Interviewer: The target is a peptidase S24/S26A/S26B/S26C domain-containing protein from Hyphomicrobiales. The site spans strands and loops, including those near its C terminus, and we begin with an 87-residue helical minibinder.

The target sequence is: MLSRWLQEALEASGVSQSELSRRLTEALGRSIDRAAVNKMAKGTRAIAGDELIAIQTITGMEAPSEIQVPLKGRVGAGQQVEAIDNGDIDTVPAPRDSKPGTVAVEVSGTSMFPALEDGYLLYYSKQLPPAEMVNRRAVVQLADGRIFVKIVRPGSSPDVWTLQSVNALFEDMNDQIVEWAAPIDWIRPR

The starting binder is: SKEEKKFKKKIKIIIFLIVLLNHIVSVDLMEKTLKTLNIKQIKIFFEEFEKRIEKLIKEEPEEKKSLEKILLFFKIETEERIKELKQ

Computed backbone of the complex, before any changes:
């Protein structure tokens, strides 16, 4: 995992293994030769914590790491289960660079099959007016509190929205009043 | 062509940024990228993504199911975008 990140970080930044060796040696005050950098890229040498931080600075690409974010419940059946109401908070791993306020929901059912399967985690952070989500897949909350994963389409008037599934077996939910729509930042297949 | 080769180089870097951390996918970057592409470029983008996933499957066969699901998600997103551009 880190070796693939290092390979891509060098490619994206244009920094060579030789240049990285020089800049790491300077930054850390110890010799890190090109052979060591090559072994890092091949995955046969571990990358130390201070090396990781320096590589991020040199290449401008953050290394993969995970934080814990709230799991709000399952969506697709139109219900939201809030862990806060029972005093316990379930969490799931998310990328460290997740936006502030990121939460996850778990896909329930088949309305977004095959794109998003039962058990997928969807991460979102920003609740937007539905007008900003036209033609995009979103986590949506209806006026009655139900939560779905749908494609947002215009309704018959400016204040209502048609919610579509990718799965043709599911009928459109026409002219719904939508409280908010959240773009999906990340997905994690099960 | 020269332009196609330059596009392929750029898109390979973007594909790596989209598929991070084993199986976590940046939907935000994927969607932003698709909005900048015409239909021909979207087809090239999908072909390069497919090649990347196939390479990852060979390197990590135990992750084959997860990687195939990521490829299917991406296929559906590109097909939907092509439909939008044809309307």
């Amino acid at each position: 995992m880190l070796s693939r990140w290092l390979q891509e970080a060098l490619e994206a930044s244009g920094v060579s293994q030789s240049e990285l060796s020089r800049r790491l040696t300077e930054a850390l005050g110890r010799s890190i030769d090109r052979a060591a950098v090559n072994k890092m890229a091949k995955g046969t040498r571990a990358i130390a914590g201070d090396e990781l931080i320096a590589i991020q600075t040199i290449t401008g690409m953050e290394a993969p790491s995970e934080i814990q974010v709230p799991l709000k419940g399952r969506v697709g059946a139109g219900q939201q289960v809030e862990a806060i109401d029972n005093g316990d908070i379930d969490t799931v791993p998310a990328p460290r660079d997740s936006k502030p306020g990121t939460v996850a929901v778990e896909v329930s059912g088949t309305s977004m099959f095959p794109a998003l399967e039962d058990g997928y985690l969807l991460y979102y952070s920003k609740q937007l007016p539905p007008a900003e989500m036209v033609n995009r897949r979103a986590v949506v909350q209806l006026a009655d509190g139900r939560i779905f994963v749908k494609i947002v389409r215009p309704g018959s008037s400016p204040d209502v929205w048609t919610l579509q599934s990718v799965n043709a077996l599911f009928e459109d939910m026409n002219d719904q009043i939508v409280e908010w729509a959240a773009p999906i930042d990340w997905i994690r297949p099960r | 062509s020269k332009e196609e080769k330059k596009f392929k180089k750029k898109i390979k870097i973007i594909i790596f940024l989209i598929v991070l951390l084993n199986h976590i996918v940046s939907v935000d970057l994927m969607e932003k990228t698709l909005k900048t592409l015409n239909i021909k470029q979207i087809k090239i983008f999908f072909e390069e993504f497919e090649k990347r996933i196939e390479k990852l499957i060979k390197e990590e066969p135990e992750e084959k199911k997860s990687l195939e699901k990521i490829l299917l998600f991406f296929k559906i997103e590109t097909e939907e975008r092509i439909k939008e551009l044809k309307q």

What kind of evidence are we discussing?

Designer: All the structures and binding effects here are computed predictions, not measurements. Each mutant is built on the working design, the best so far, and replaces it only if predicted to bind better.

Interviewer: How does Phe16Pro+Ser26Asn compare with the starting binder in affinity?

Designer: It is predicted to outperform it, so both mutations enter the working design. Phe16, in the binder's first helix, lies against the target's Trp5, Glu8 and Met61, whereas proline makes no lasting contact. In the following loop, Asn26 touches target Trp186 just as serine does, and binder Val25 loses its packing against target Ile187. These contacts don't explain the gain, and neither mutation can take the credit alone.

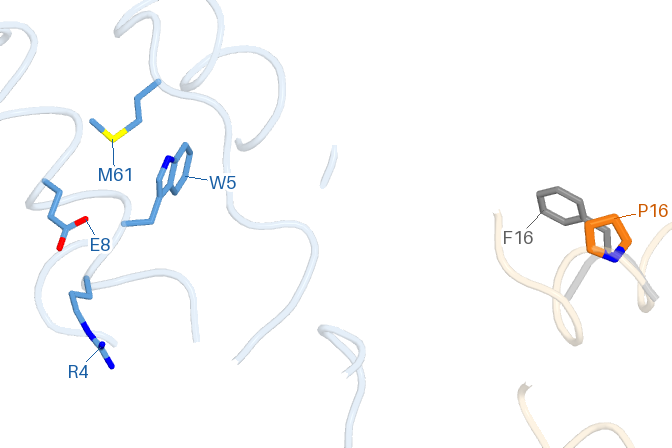
Phe16Pro is shown with the old side chain in gray, the new one in orange, and target Arg4, Trp5, Glu8 and Met61 in blue. Dashes in these pictures mark polar contacts in a single prediction; a bond that most other predictions lack is treated as absent in the text.

Interviewer: With Asn26Leu+Phe73His, is binding tightened or loosened?

Designer: Greatly loosened, by the look of the prediction. Beforehand, binder Asn26 touches target Trp186, and Phe73, in the fourth helix, covers the target's Ala115, Leu116 and Ile187. The mutant cannot be placed reliably. A smaller, more polar histidine may suit that hydrophobic patch poorly, but the leucine could also be responsible.

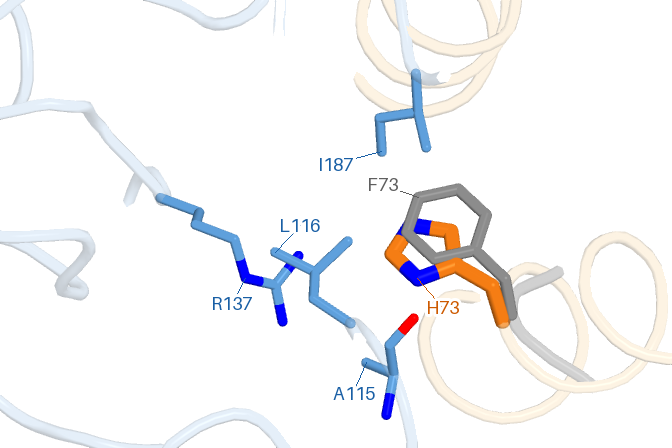
Phe73His is overlaid on the earlier pose beside target Ala115, Leu116, Arg137 and Ile187.

Interviewer: Is Val27His worth pursuing for binding?

Designer: No, it is predicted to bind far worse. Val27, in the binder's second helix, nestles against target Ile184, Trp186 and Ile187 while its backbone hydrogen-bonds to that of target Asp185. With histidine, no convincing complex emerges. The polar ring probably fits badly among these nonpolar side chains.

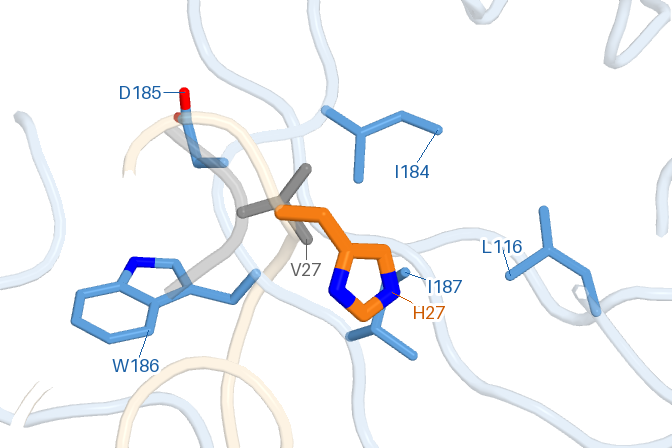
Val27His is overlaid on the earlier pose near target Ile184, Asp185, Trp186 and Ile187.

Interviewer: Does Ile24Arg+Val27Ile disrupt association with the target?

Designer: Yes, severely in the prediction, leaving no trustworthy arrangement. Binder Ile24, in the loop, normally rests on target Pro95, Trp186 and Arg188. Arginine might be repelled by Arg188, or the larger Ile27 might crowd the strand that valine fits against. The two effects can't be separated here.

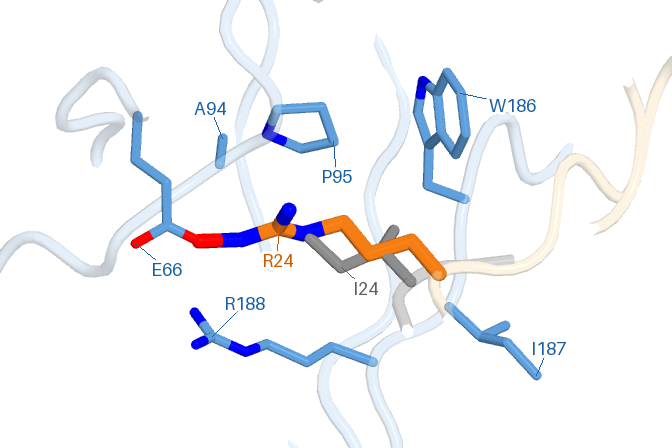
Ile24Arg is shown with target Glu66, Pro95, Trp186 and Arg188.

Interviewer: How does Asn22His+Ile70Tyr compare with the working design?

Designer: Its predicted affinity falls far short. Before the change, the binder's loop residue Asn22 hydrogen-bonds to target Glu66, and Ile70, in the fourth helix, leans on target Pro189. Afterward the binder's position is uncertain. A lost hydrogen bond or an oversized tyrosine could each account for that.

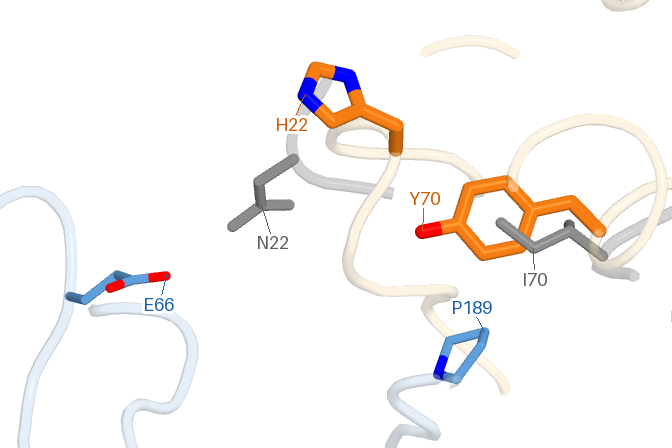
Asn22His+Ile70Tyr is shown with target Glu66 and Pro189.

Interviewer: Does Val25Leu tighten or loosen binding?

Designer: It loosens it sharply in the model. Binder Val25 pairs backbone to backbone with target Ile187, and the leucine mutant finds no dependable placement. Valine branches close to the backbone and favors an extended shape, so it may hold the loop ready to pair with the target's strand.

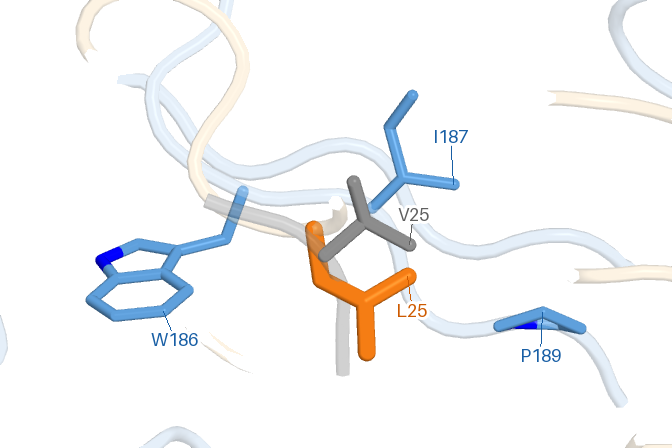
Val25Leu is shown beside target Trp186, Ile187 and Pro189.

Interviewer: Is Ile24Tyr worth pursuing?

Designer: Yes, it is predicted to bind far better, and it joins the working design. Tyrosine keeps isoleucine's contacts with target Pro95, Trp186 and Arg188 and extends to Glu66, Ala94 and Tyr123. It also hydrogen-bonds to the target's Glu66 and the backbone of Pro93 and Ala94. A ring with a polar tip seems well matched to a pocket offering both packing surfaces and polar partners.

Elsewhere, binder Leu21, Val25 and Lys69 gain contact with target Glu66, Ile187 and Pro189 respectively, while Lys69 gives up a salt bridge to target Glu117.

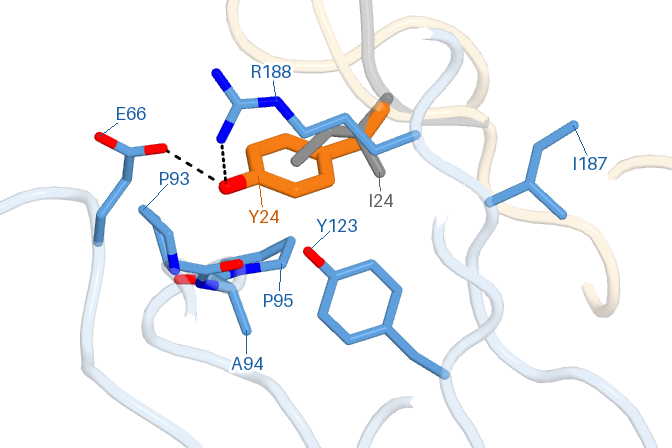
Ile24Tyr is shown among target Glu66, Pro93, Ala94, Pro95, Tyr123 and Arg188.

Interviewer: Does Glu31Tyr disrupt association?

Designer: Yes, the computed association is weaker. Glu31, in the binder's second helix, forms a salt bridge with target Arg136. Tyrosine only grazes target Arg137, and the binder shifts. This basic patch appears to prefer a negative charge to an aromatic ring.

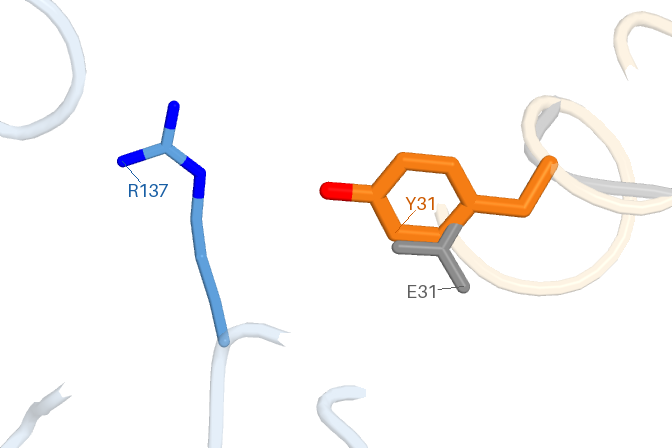
Glu31Tyr is shown near target Arg137, with the old binder overlaid on the new pose.

Interviewer: How does the reversion Pro16Phe compare in affinity?

Designer: It closely matches the working design in the prediction, so proline stays. Neither residue holds a contact with the target now, although binder Lys69 regains its salt bridge to target Glu117. That hints that Asn26 mattered more in the earlier pair, but Tyr24 has since changed the setting.

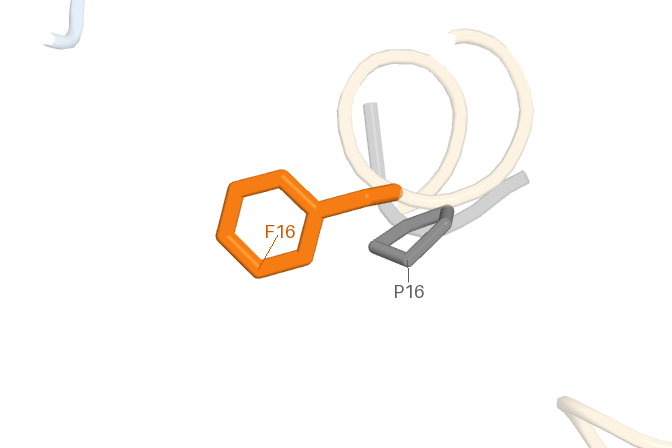
Pro16Phe is shown with no target residue close enough to draw.

Interviewer: With Ile18Ser, is binding tightened or loosened?

Designer: Loosened, going by the prediction. Neither side chain at this first-helix position steadily touches the target, yet the binder moves. Its Leu21 leaves target Glu66, and new salt bridges, including binder Arg52 to target Glu8, don't compensate. Isoleucine may support the binder's own fold, which would make the effect indirect.

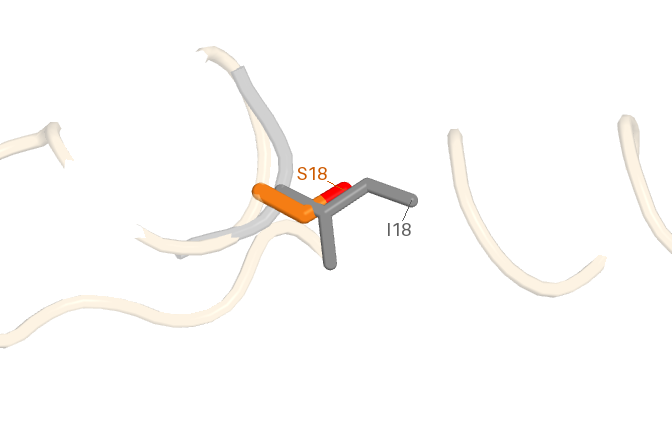
Ile18Ser is shown with the old binder overlaid on the new pose and no target residue nearby.

Interviewer: Is Ile18Ser+Ile70Leu worth pursuing?

Designer: No, it is expected to bind far worse. Position 18 still makes no steady contact, and Leu70 touches target Pro189 as isoleucine does. However, binder Leu20, Leu21 and Lys69 lose their packing against target Trp186, Glu66 and Tyr120 respectively. Since Ile18Ser alone costs less, leucine's different shape probably adds to the damage.

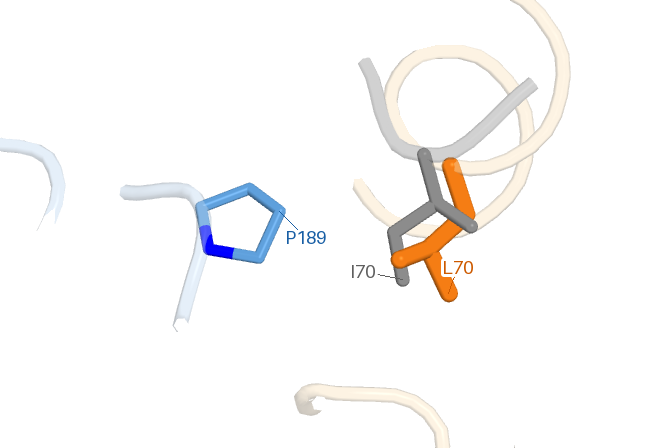
Ile70Leu is shown beside target Pro189.

Interviewer: Does Tyr24Glu disrupt association?

Designer: Yes, the predicted disruption is large. Glutamate still touches target Pro95, Trp186 and Arg188, even forming a salt bridge with the last. But tyrosine's hydrogen bonds disappear, a negative charge sits near target Glu66, and the binder shifts. Repulsion and lost packing seem to outweigh the new charge pair.

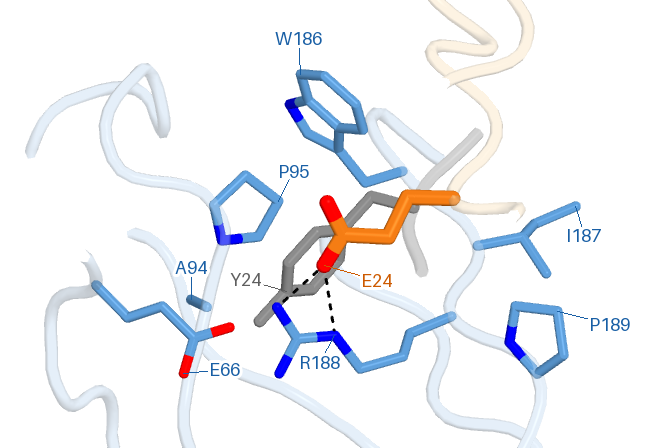
Tyr24Glu is shown with target Glu66, Pro95, Trp186 and Arg188.

Interviewer: And how does Tyr24Val compare with the working design?

Designer: It falls short in predicted affinity, though less drastically. Valine retains the contacts with target Pro95, Trp186 and Arg188, but cannot reach Glu66, Ala94 or Tyr123 or replace the hydrogen bonds. It presumably fares better than glutamate because it brings no charge toward Glu66.

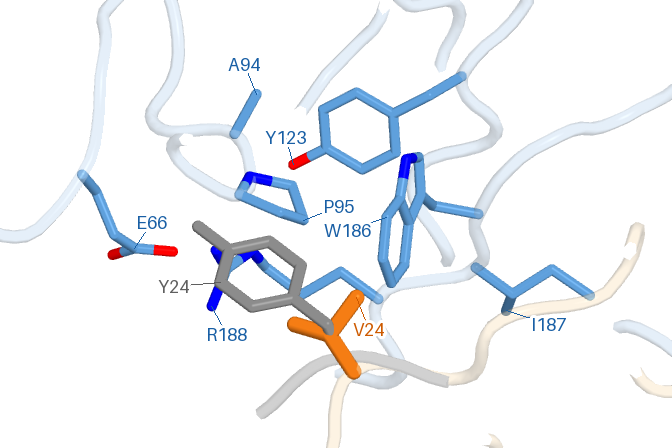
Tyr24Val is shown with target Glu66, Ala94, Pro95, Tyr123, Trp186 and Arg188.

Interviewer: Does Leu17Gln tighten or loosen binding?

Designer: Seemingly neither, in the model, so leucine stays. Neither residue at this first-helix position keeps in touch with the target. Binder Leu21 trades target Glu66 for Arg4, Trp5 and Glu8, with no evident net benefit.

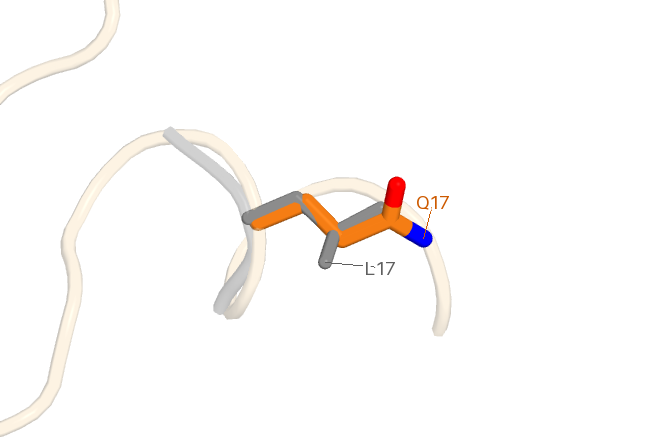
Leu17Gln is shown with the old binder overlaid on the new pose and no target residue in range.

Interviewer: Is His23Trp+Tyr24Glu worth pursuing?

Designer: No, its computed binding is far worse. The binder's loop residue His23 rests on target Arg188, whereas tryptophan meets target Arg4 in a shifted complex. Glu24 again sits near target Glu66, now without the salt bridge to Arg188. Tyr24Glu is very damaging alone, so this says little about tryptophan.

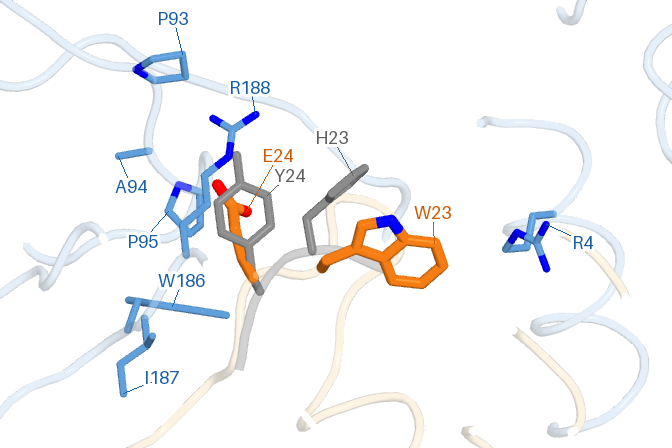
His23Trp+Tyr24Glu is shown near target Arg4, Pro95, Trp186 and Arg188, with the old binder overlaid on the new pose.

Interviewer: Does His23Tyr disrupt association?

Designer: No, predicted association is essentially unaffected, and histidine stays. Tyrosine keeps the contact with target Arg188 and adds one with Glu66, which shows that an extra contact need not bring an advantage.

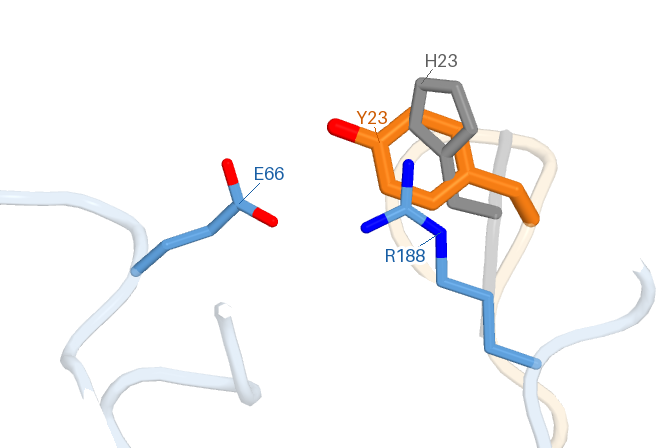
His23Tyr is shown beside target Glu66 and Arg188.

Interviewer: How does Val25Asp compare in affinity?

Designer: It is predicted to fall far below the working design. Binder Val25 both lies against target Ile187 and bonds to its backbone, while aspartate yields no credible complex. Burying a charge is probably costly, but nonpolar leucine also does badly here, so valine's shape likely matters too.

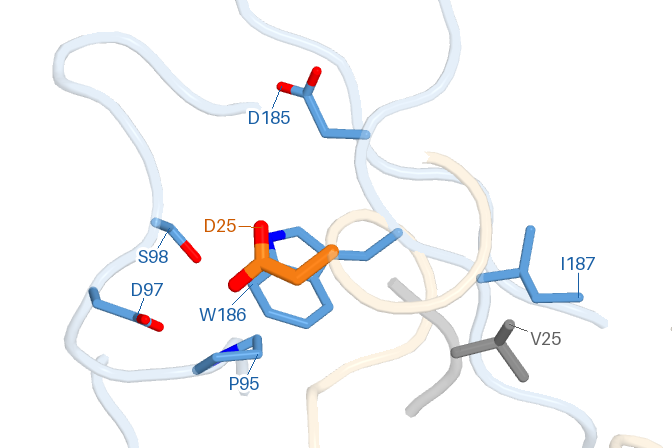
Val25Asp is overlaid on the earlier pose near target Pro95, Asp97, Asp185, Trp186 and Ile187.

Interviewer: Which design comes out best overall?

Designer: The one carrying Phe16Pro+Ile24Tyr+Ser26Asn. It is predicted to bind far better than the start, with a confidently modelled interface.

Its sequence is: SKEEKKFKKKIKIIIPLIVLLNHYVNVDLMEKTLKTLNIKQIKIFFEEFEKRIEKLIKEEPEEKKSLEKILLFFKIETEERIKELKQ

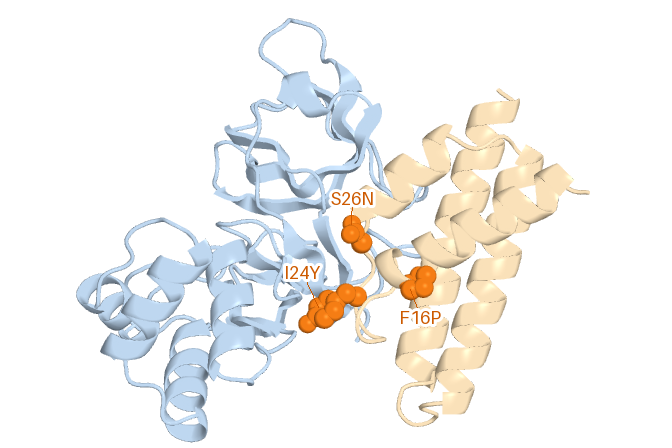
The final complex is shown with the target in pale blue, the binder in pale orange, and the side chains changed by Phe16Pro+Ile24Tyr+Ser26Asn as orange spheres.

Interviewer: So what does this target want from a binder?

Designer: The predictions favor a binder segment running along the target's Ile184 to Arg188, with compact valines at binder positions 25 and 27 bonding to the backbone of target Ile187 and Asp185. Beside them, position 24 does best with tyrosine, which combines ring packing with hydrogen bonds to target Glu66, Pro93 and Ala94. An acidic residue is favored at binder position 31, facing target Arg136, and isoleucine at 18, despite its lack of steady target contact.

The favored design also has Asn26 against target Trp186, Ile70 against target Pro189, and Phe73 over the hydrophobic patch around target Leu116, though the evidence for these comes from paired mutations. Binder positions 16, 17 and 23 tolerate the single changes tried. The predictions argue against larger or charged replacements for the valines, a short or acidic side chain at 24, and trading the salt bridge at 31 for an aromatic ring.